# Nanobody design against a group II intron maturase domain

The target is a group II intron maturase-specific domain-containing protein from Pseudomonadota.

Target sequence: MRLKLKNVNEWARLVRNKYSLSYIWELFCAKLEGHIRYFGVSFNIERVKVFVNKAVLTLFKWLNRRSQRKSFNWEQFSLFIGKNPLPKIKVHHPLF

Starting nanobody, numbered sequentially like the target: EVQLVESGGGLVQAGGSLRLSCVASGITLKNNPMAWYRQPPGNERDWVATIIFDELFYADSVKGRFTVSRDNAKNTLYLQMNSLEPEDTATYYCWDFYENIWGQGTLVTVSS

The two are predicted to dock like this:
């Protein structure tokens, strides 16, 4: 399955008000793990990092727009990420 | 092995300045999002600043006083801290988003 930034953007827009932050983050990390596994060979690692960086910024954009009463800023997001880390970006290949 | 080493902390008078460094080994910082956090005595770790690509984010409490920069040739992240206040007293940590590793920290004490 091929994850694109356009798909991340559309997904984030739709789910931002539907689920808790913790659940959105769980689903987001699962999507990233799939992408990293699919593309995570040594010659692609830097491109995978660029994709993950853009995906994180895209998710923040929509989380920051969940509600006018309930602004979700980068400080709140950073504290959350510090406790709930992203998947590691490393070379993946099946071993046995 | 991936390591982050912070330095540059110390005792400074209120209104003073310090420059913290975070030197990375075992990774290249160029495309890694990096952050500064701090832990005041007896409190939880607070977020200070993040650099991701060309985007810089700062906590409201440090905006206009603290500046993050990166020197890719030295594989080093910096935190320039100006107009220090006693409330800035904390152990400062750098953090790599992808490796999920922390440095050992550097203590900053701001006296009035």

All structures and binding effects here are model predictions, and experiments could show something different.

## CDR2 and the target's helical face

We begin with p.Thr50Ile and p.Phe57Leu in CDR2 and p.Tyr98Phe in CDR3. Binder Thr50 hydrogen-bonds to target Trp74, Phe57 rests on target Leu57 and Trp74, and Tyr98 lies along target Lys49, Val52, Leu86 and Ile89, with hydrogen bonds to Lys49 and Asn53. According to the structural model, these mutations greatly decrease binding. No reliable pose emerges; losing two hydroxyls and an aromatic ring together may be too much.

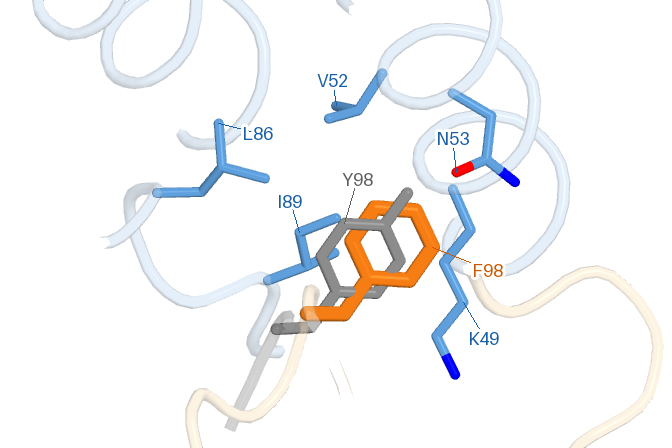
Close-up of p.Tyr98Phe by target Lys49, Val52 and Asn53, with the old side chain gray, the new one orange and target residues blue. Dashes in these pictures mark polar contacts in a single prediction; the text goes by what most predictions agree on, which may be fewer bonds.

Next, p.Asn32Asp changes a CDR1 residue hydrogen-bonded to target Lys49, while p.Phe57Lys replaces the ring on target Leu57 and Trp74. The mutant's predicted affinity is lower than that of the starting design, still the current lead. Asp32 forms a salt bridge with Lys49, but Lys57 reaches only Trp74, so the charge pair may not repay the lost packing.

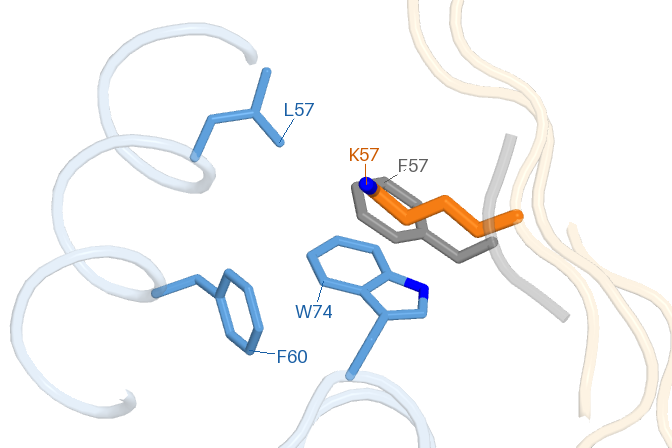
Close-up of p.Phe57Lys by target Leu57, Phe60 and Trp74.

In CDR2, p.Thr50Ser trims the partner of target Trp74, and p.Phe53Leu replaces a ring lying on target Val50, Asn53 and Lys54. When both are introduced, the modelled complex is tighter, and this mutant becomes the current lead. Both smaller residues keep their contacts, while binder Ile52 and Phe97 now also reach Trp74. Less bulk may let the surfaces settle together.

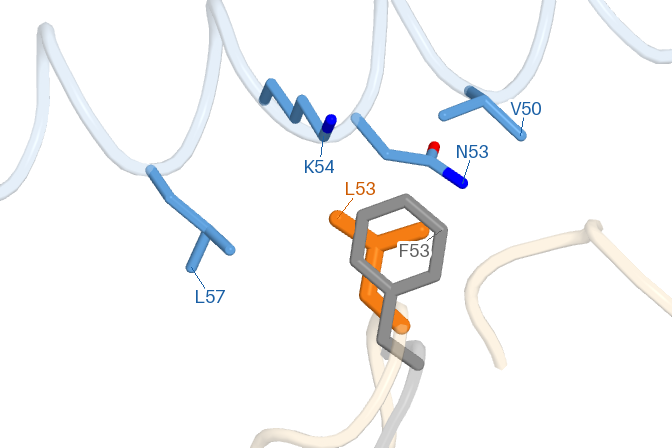
Close-up of p.Phe53Leu by target Val50, Asn53, Lys54 and Leu57.

## Contacts across the three loops

The mutations p.Asn32Arg, p.Phe57Asn and p.Asn100Asp alter the binder's contacts with target Lys49, the Leu57 and Trp74 patch, and Pro85, respectively. Note that they are expected to weaken the complex severely. Without a dependable pose we can only infer why: arginine may repel Lys49, and asparagine offers little to a hydrophobic patch.

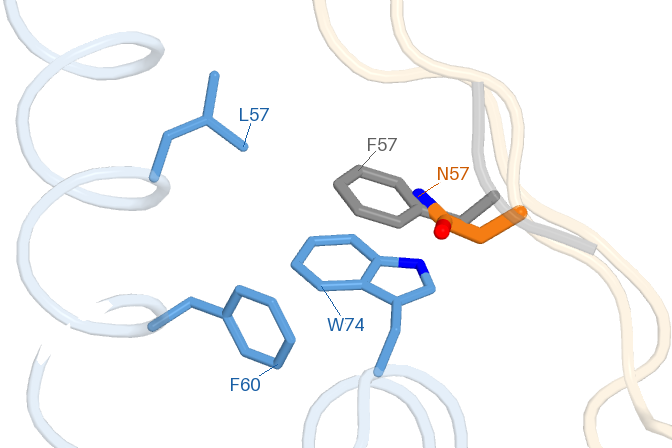
Close-up of p.Phe57Asn by target Leu57, Phe60 and Trp74.

Now consider p.Pro33Val, p.Phe57Gly and p.Tyr98Thr. Pro33, in CDR1, touches target Asn53, while the two rings cover target Leu57 and Trp74 and the area around Lys49. This mutant is predicted to lose much of its affinity. Its placement is uncertain, plausibly because removing both rings strips away so much packing surface.

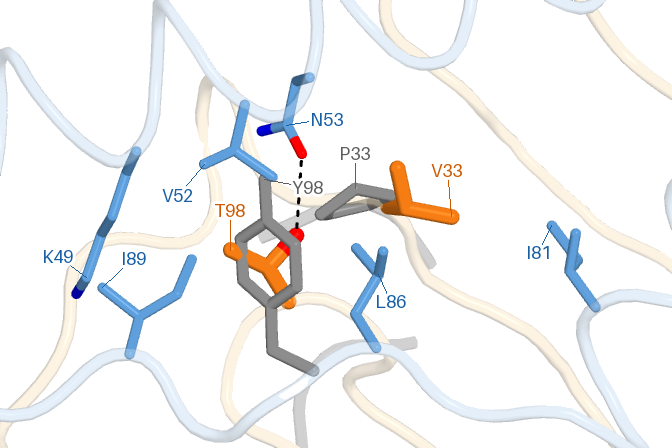
Close-up of p.Tyr98Thr and p.Pro33Val by target Lys49, Val52, Asn53 and Ile81.

The next mutant combines p.Asn31Ser, p.Ile52Val and p.Asn100Arg, one in each CDR. Asn31 hydrogen-bonds to target Glu46, Ile52 touches target Asn53, Val56, Leu57 and Trp74, and Asn100 sits on target Pro85. Predicted affinity probably rises above the current lead, and all three are carried forward. Ser31 keeps its hydrogen bond, Val52 gives up Val56, and Arg100 bonds to the target's Gly82 backbone. That new bond may help, although several other contacts are lost and no mutation is tested alone.

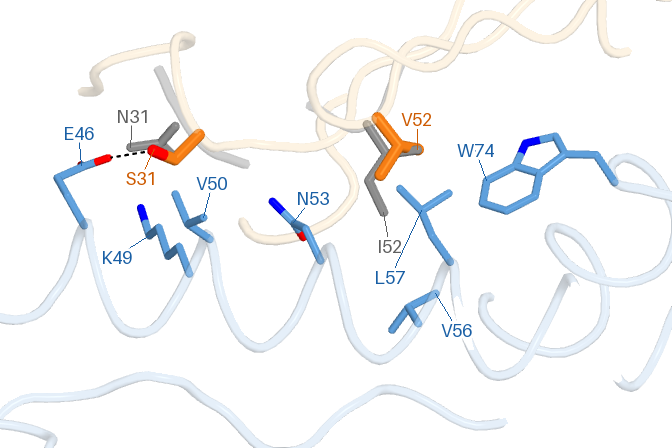
Close-up of p.Asn31Ser and p.Ile52Val by target Glu46, Asn53, Val56 and Trp74.

## CDR1 and the surface around target Lys49

With p.Ser31Tyr, p.Phe57Lys and p.Tyr98Phe, we change the binder's hydrogen-bond partner for target Glu46, its ring on target Leu57, Phe60 and Trp74, and its ring bonded to target Lys49 and Asn53. According to the model, binding is essentially unaffected, so the current lead stays. Tyr31 packs against Glu46, Lys49 and Val50, Lys57 loses Leu57, and Phe98 trades hydrogen bonds for broader packing. Gains and losses may cancel, and the hydroxyl at 98 appears dispensable here.

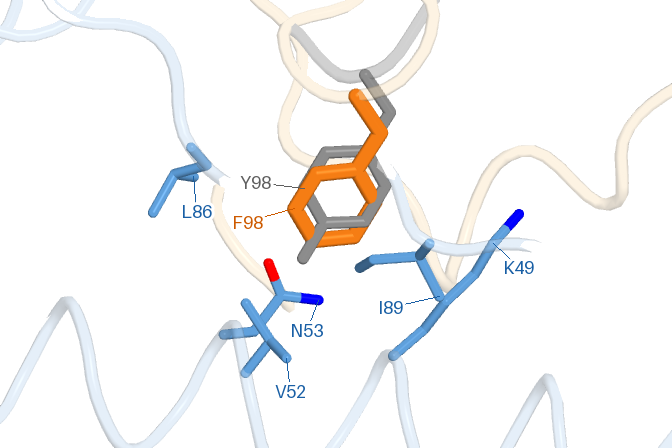
Close-up of p.Tyr98Phe by target Lys49, Val52, Asn53 and Leu86.

Next, p.Ser31Tyr joins p.Asn32Asp and p.Ser50Thr, at residues hydrogen-bonded to target Glu46, Lys49 and Trp74, respectively. Seemingly, the mutant's computed affinity matches the current lead's. Tyr31 again swaps a bond for packing, Thr50 holds Trp74, and Asp32 pairs with Lys49. The salt bridge brings no evident advantage, perhaps because water competes for both charges.

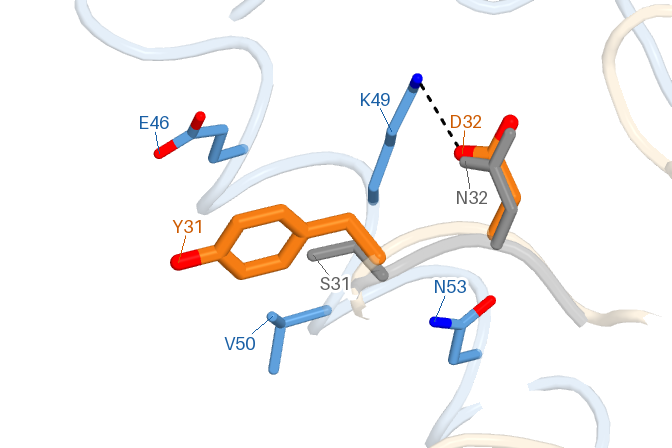
Close-up of p.Ser31Tyr and p.Asn32Asp by target Glu46, Lys49, Val50 and Asn53.

## Around target Trp74 and Pro85

Three larger side chains arrive with p.Val52Leu, p.Glu55Tyr and p.Arg100Trp. In CDR2, Val52 touches target Asn53, Leu57 and Trp74, and Glu55 touches Leu57; Arg100 contacts target Gly82 and Pro85. When these are introduced, the predicted complex is weaker. Leu52 and Tyr55 keep the same partners, while Trp100 leaves Gly82 and spreads along the target loop from Pro85 to Lys88. These contacts do not explain the decline.

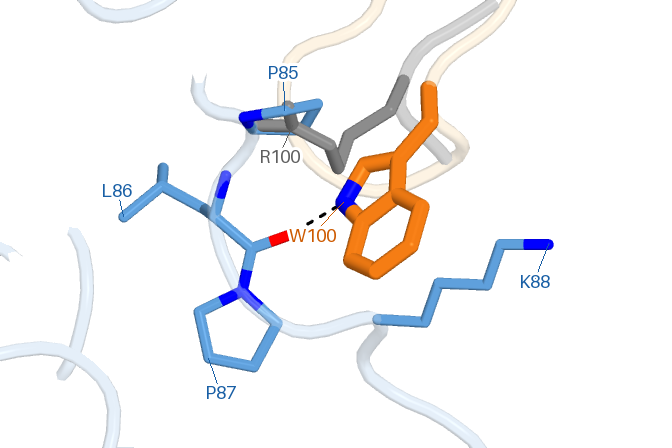
Close-up of p.Arg100Trp by target Pro85, Leu86, Pro87 and Lys88, with the old binder laid onto the new pose.

The pair p.Ser50Thr and p.Phe57Lys changes two binder residues that touch target Trp74, with Phe57 also covering target Leu57 and Phe60. This is expected to weaken the complex. Thr50 now bonds to target Ser78 instead of Trp74, and Lys57 keeps only Trp74. Each mutation was tolerated in other company, so disturbing this patch from two sides may be the problem.

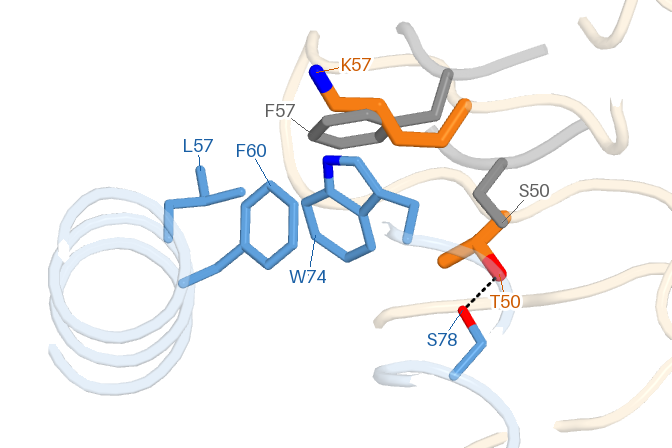
Close-up of p.Phe57Lys and p.Ser50Thr by target Leu57, Phe60, Trp74 and Ser78.

Now p.Pro33Tyr replaces the proline on target Asn53. With it, p.Val52Ile and p.Arg100Asn restore the starting residues, at positions facing target Leu57 and Trp74 and target Gly82 and Pro85, respectively. The mutant is predicted to gain affinity and becomes the current lead. The pose shifts: Tyr33 lies against target Val56 and Trp74, Ile52 regains Val56, and Asn100 keeps only Pro85. Fuller coverage of this hydrophobic patch is a plausible cause, though the mutations are not separated.

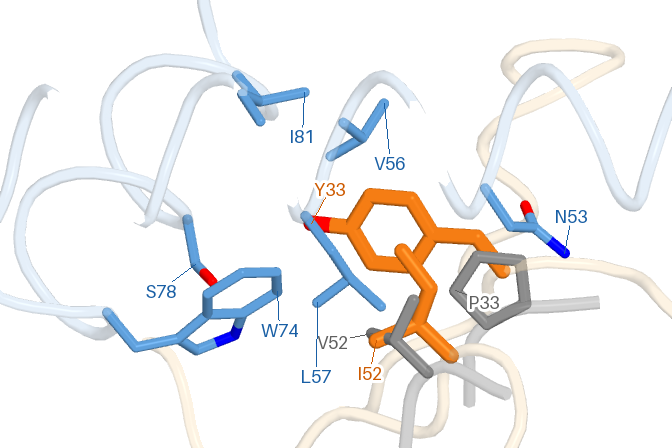
Close-up of p.Val52Ile and p.Pro33Tyr by target Asn53, Val56, Leu57 and Trp74.

## CDR1 beside target Glu46

The mutation p.Leu29Ile affects a CDR1 residue with no lasting target contact. It comes with p.Ser31Tyr, at the bond to target Glu46, and p.Phe57Lys, on target Leu57 and Trp74. Predicted affinity probably stays level with the current lead. Ile29 makes no stable contact either, and Tyr31's packing on Glu46, Lys49 and Val50 may offset Lys57's loss of Leu57.

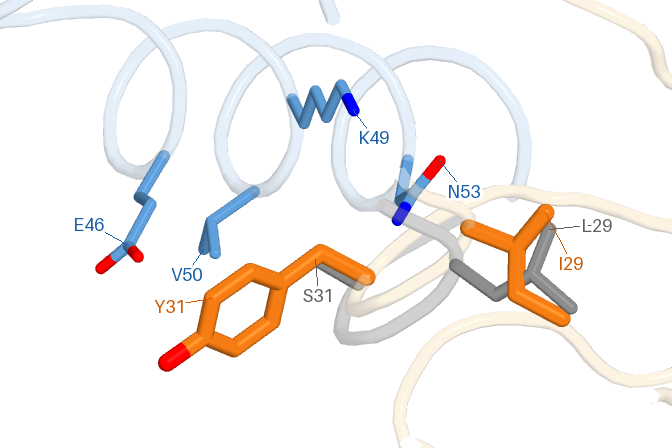
Close-up of p.Ser31Tyr and p.Leu29Ile with target Glu46, Lys49, Val50 and Asn53.

Here p.Leu29Ile accompanies p.Ser31Asn, facing target Glu46, and p.Tyr33Phe, on target Val56 and Trp74. According to the model, binding is about unchanged. Ile29 stays uninvolved, Asn31 keeps the Glu46 bond while touching Lys49 and Val50, and Phe33 keeps both partners. At 33, the ring seems to matter more than the hydroxyl.

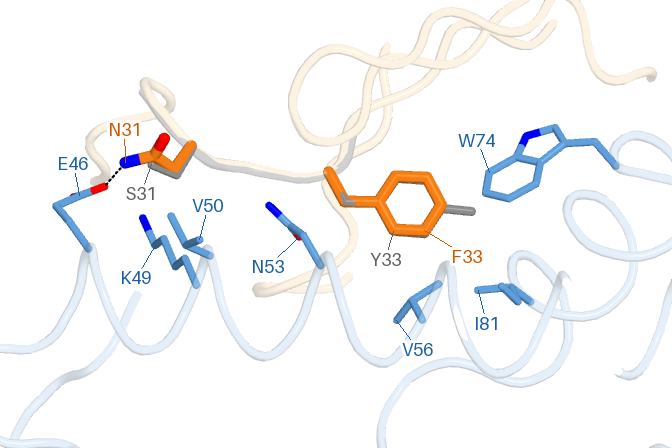
Close-up of p.Ser31Asn and p.Tyr33Phe by target Glu46, Lys49, Val56 and Trp74.

## The hydrophobic center and its polar rim

Take p.Lys30Arg, p.Leu53Thr and p.Phe97Leu. Lys30, in CDR1, leans on target Glu46; Leu53 covers target Val50, Asn53, Lys54 and Leu57; and Phe97, in CDR3, nestles among target Trp25, Val56, Ile81 and Leu86. The mutant's computed affinity is lower than the current lead's. Arg30 only grazes the target, Thr53 just hydrogen-bonds to Asn53, and Leu97 retains only Leu86. Binder Ser31 and Ser50 also lose their side-chain bonds. Reduced hydrophobic packing is a likely contributor.

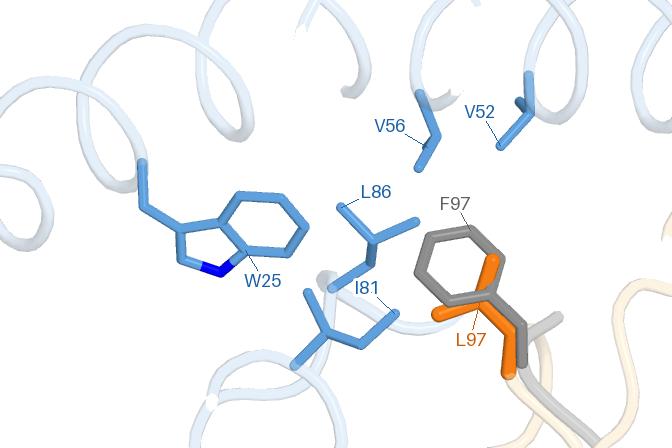
Close-up of p.Phe97Leu by target Trp25, Val56, Ile81 and Leu86.

In CDR1, p.Thr28Ser changes a residue whose backbone bonds to target Lys49, alongside p.Ser31Asn at target Glu46 and p.Tyr33Phe on target Val56 and Trp74. When these are introduced, the modelled complex is much the same. The hydrogen bonds persist, and Phe33 picks up target Ile81 as binder Phe97 lets it go. Such conservative swaps apparently just redistribute contacts.

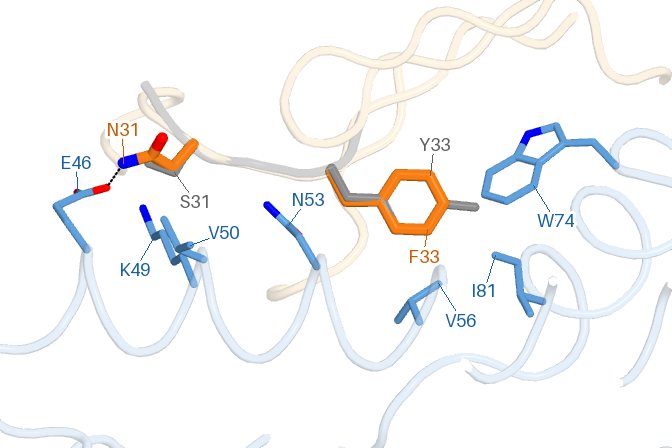
Close-up of p.Tyr33Phe and p.Ser31Asn by target Glu46, Val56, Trp74 and Ile81.

The next mutant carries p.Ser31Tyr, p.Leu53Gln and p.Phe57Tyr, whose old residues respectively meet target Glu46, the helix from Val50 to Leu57, and Leu57 with Trp74. These are expected to leave binding about unchanged. Gln53 contacts only target Asn53, now with a hydrogen bond, while Tyr57 keeps both partners. Tyr31's packing on target Glu46, Lys49 and Val50 may compensate for the smaller footprint at 53.

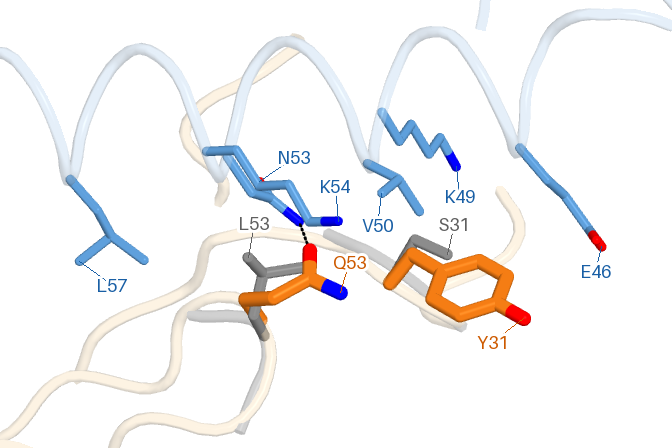
Close-up of p.Ser31Tyr and p.Leu53Gln by target Glu46, Val50, Asn53 and Lys54.

With p.Ser31Asn, p.Asn32Ser and p.Phe57Leu, we alter the hydrogen bonds to target Glu46 and Lys49 and the ring on target Leu57 and Trp74. The mutant is predicted to keep the current lead's affinity. Both bonds survive, but binder Leu57 touches only Trp74, which Tyr33 and Ser50 release. New packing by Asn31, and by Tyr98 on target Ile36 and Ile45, may balance this.

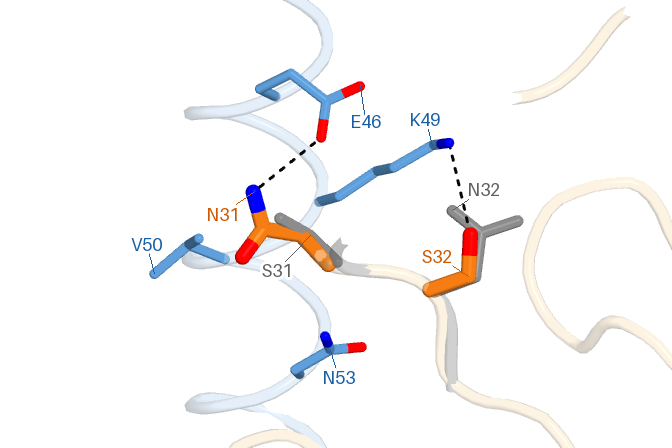
Close-up of p.Ser31Asn and p.Asn32Ser by target Glu46, Lys49, Val50 and Asn53.

Next come p.Lys30Ser, p.Phe57Thr and p.Tyr98Gln, at residues resting respectively on target Glu46, on Leu57 and Trp74, and on Lys49. Predicted affinity probably sinks below the current lead. Ser30 bonds to Glu46 and Lys49, and Gln98 to the Lys49 backbone, but Thr57 loses Leu57, and Tyr33 and Ser50 again leave Trp74. Added polar bonds seem a poor substitute for two aromatic rings.

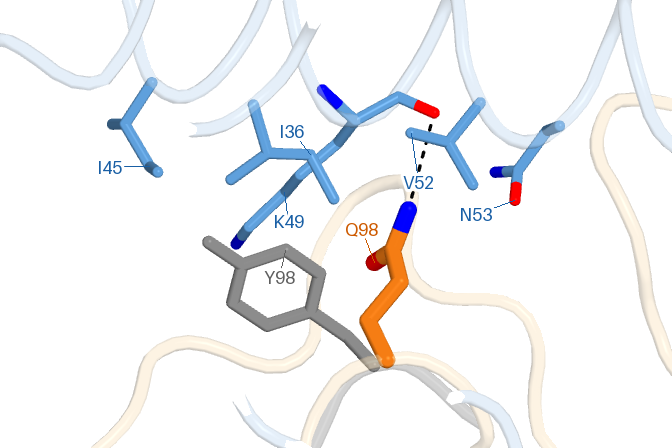
Close-up of p.Tyr98Gln by target Lys49, Val52 and Asn53.

The mutations p.Leu53Met and p.Phe57Leu change CDR2 residues that share target Leu57, while p.Phe97Lys replaces the ring among target Trp25, Val56, Ile81 and Leu86. According to the model, they sharply decrease binding, and no trustworthy pose results. Since leucine at 57 was tolerated once, a charge in the hydrophobic site at 97 is the leading suspect.

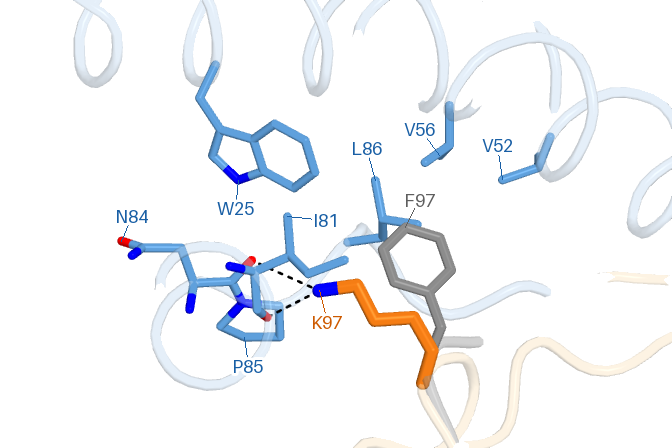
Close-up of p.Phe97Lys by target Trp25, Val56, Ile81 and Leu86.

## What this target wants

The best design overall carries p.Asn31Ser, p.Pro33Tyr, p.Thr50Ser and p.Phe53Leu. It is predicted to bind far better than the starting nanobody, with moderate confidence in its interface.

Final sequence: EVQLVESGGGLVQAGGSLRLSCVASGITLKSNYMAWYRQPPGNERDWVASIILDELFYADSVKGRFTVSRDNAKNTLYLQMNSLEPEDTATYYCWDFYENIWGQGTLVTVSS

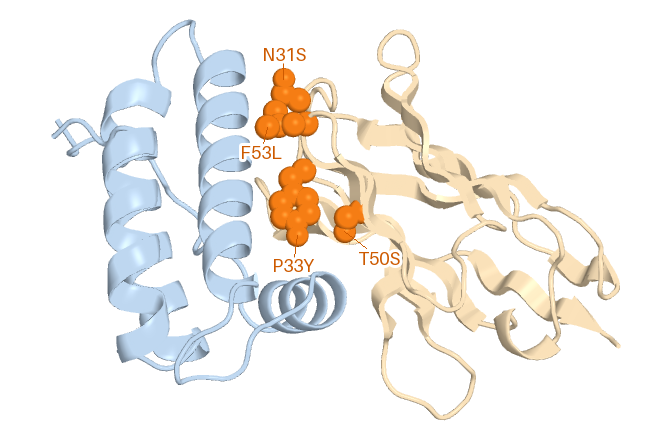
The whole final complex, with the target pale blue, the binder pale orange and side chains that differ from the start as orange spheres.

The predictions favor hydrophobic coverage of target Val56, Leu57, Trp74 and Ile81. In the binder, that means tyrosine or phenylalanine at 33 and 57, phenylalanine at 97 and isoleucine at 52, with serine at 50 hydrogen-bonding to Trp74 and leucine at 53 along the helix. Framework Tyr37 and Trp47 meet the target around Ser78, and CDR3 Trp95 touches Ile81, but these three are never varied.

The rim near target Glu46 and Lys49 is more permissive. Binder position 31 accepts serine, asparagine or tyrosine, 32 suits a small hydrogen-bonding residue, and 98 fares best with an aromatic ring. Replacing the ring at 57 with a nonaromatic residue is sometimes tolerated but never part of an improvement. The predictions argue against lysine at 97, arginine facing target Lys49, and removing two aromatic rings at once, although each of these is seen only alongside other mutations.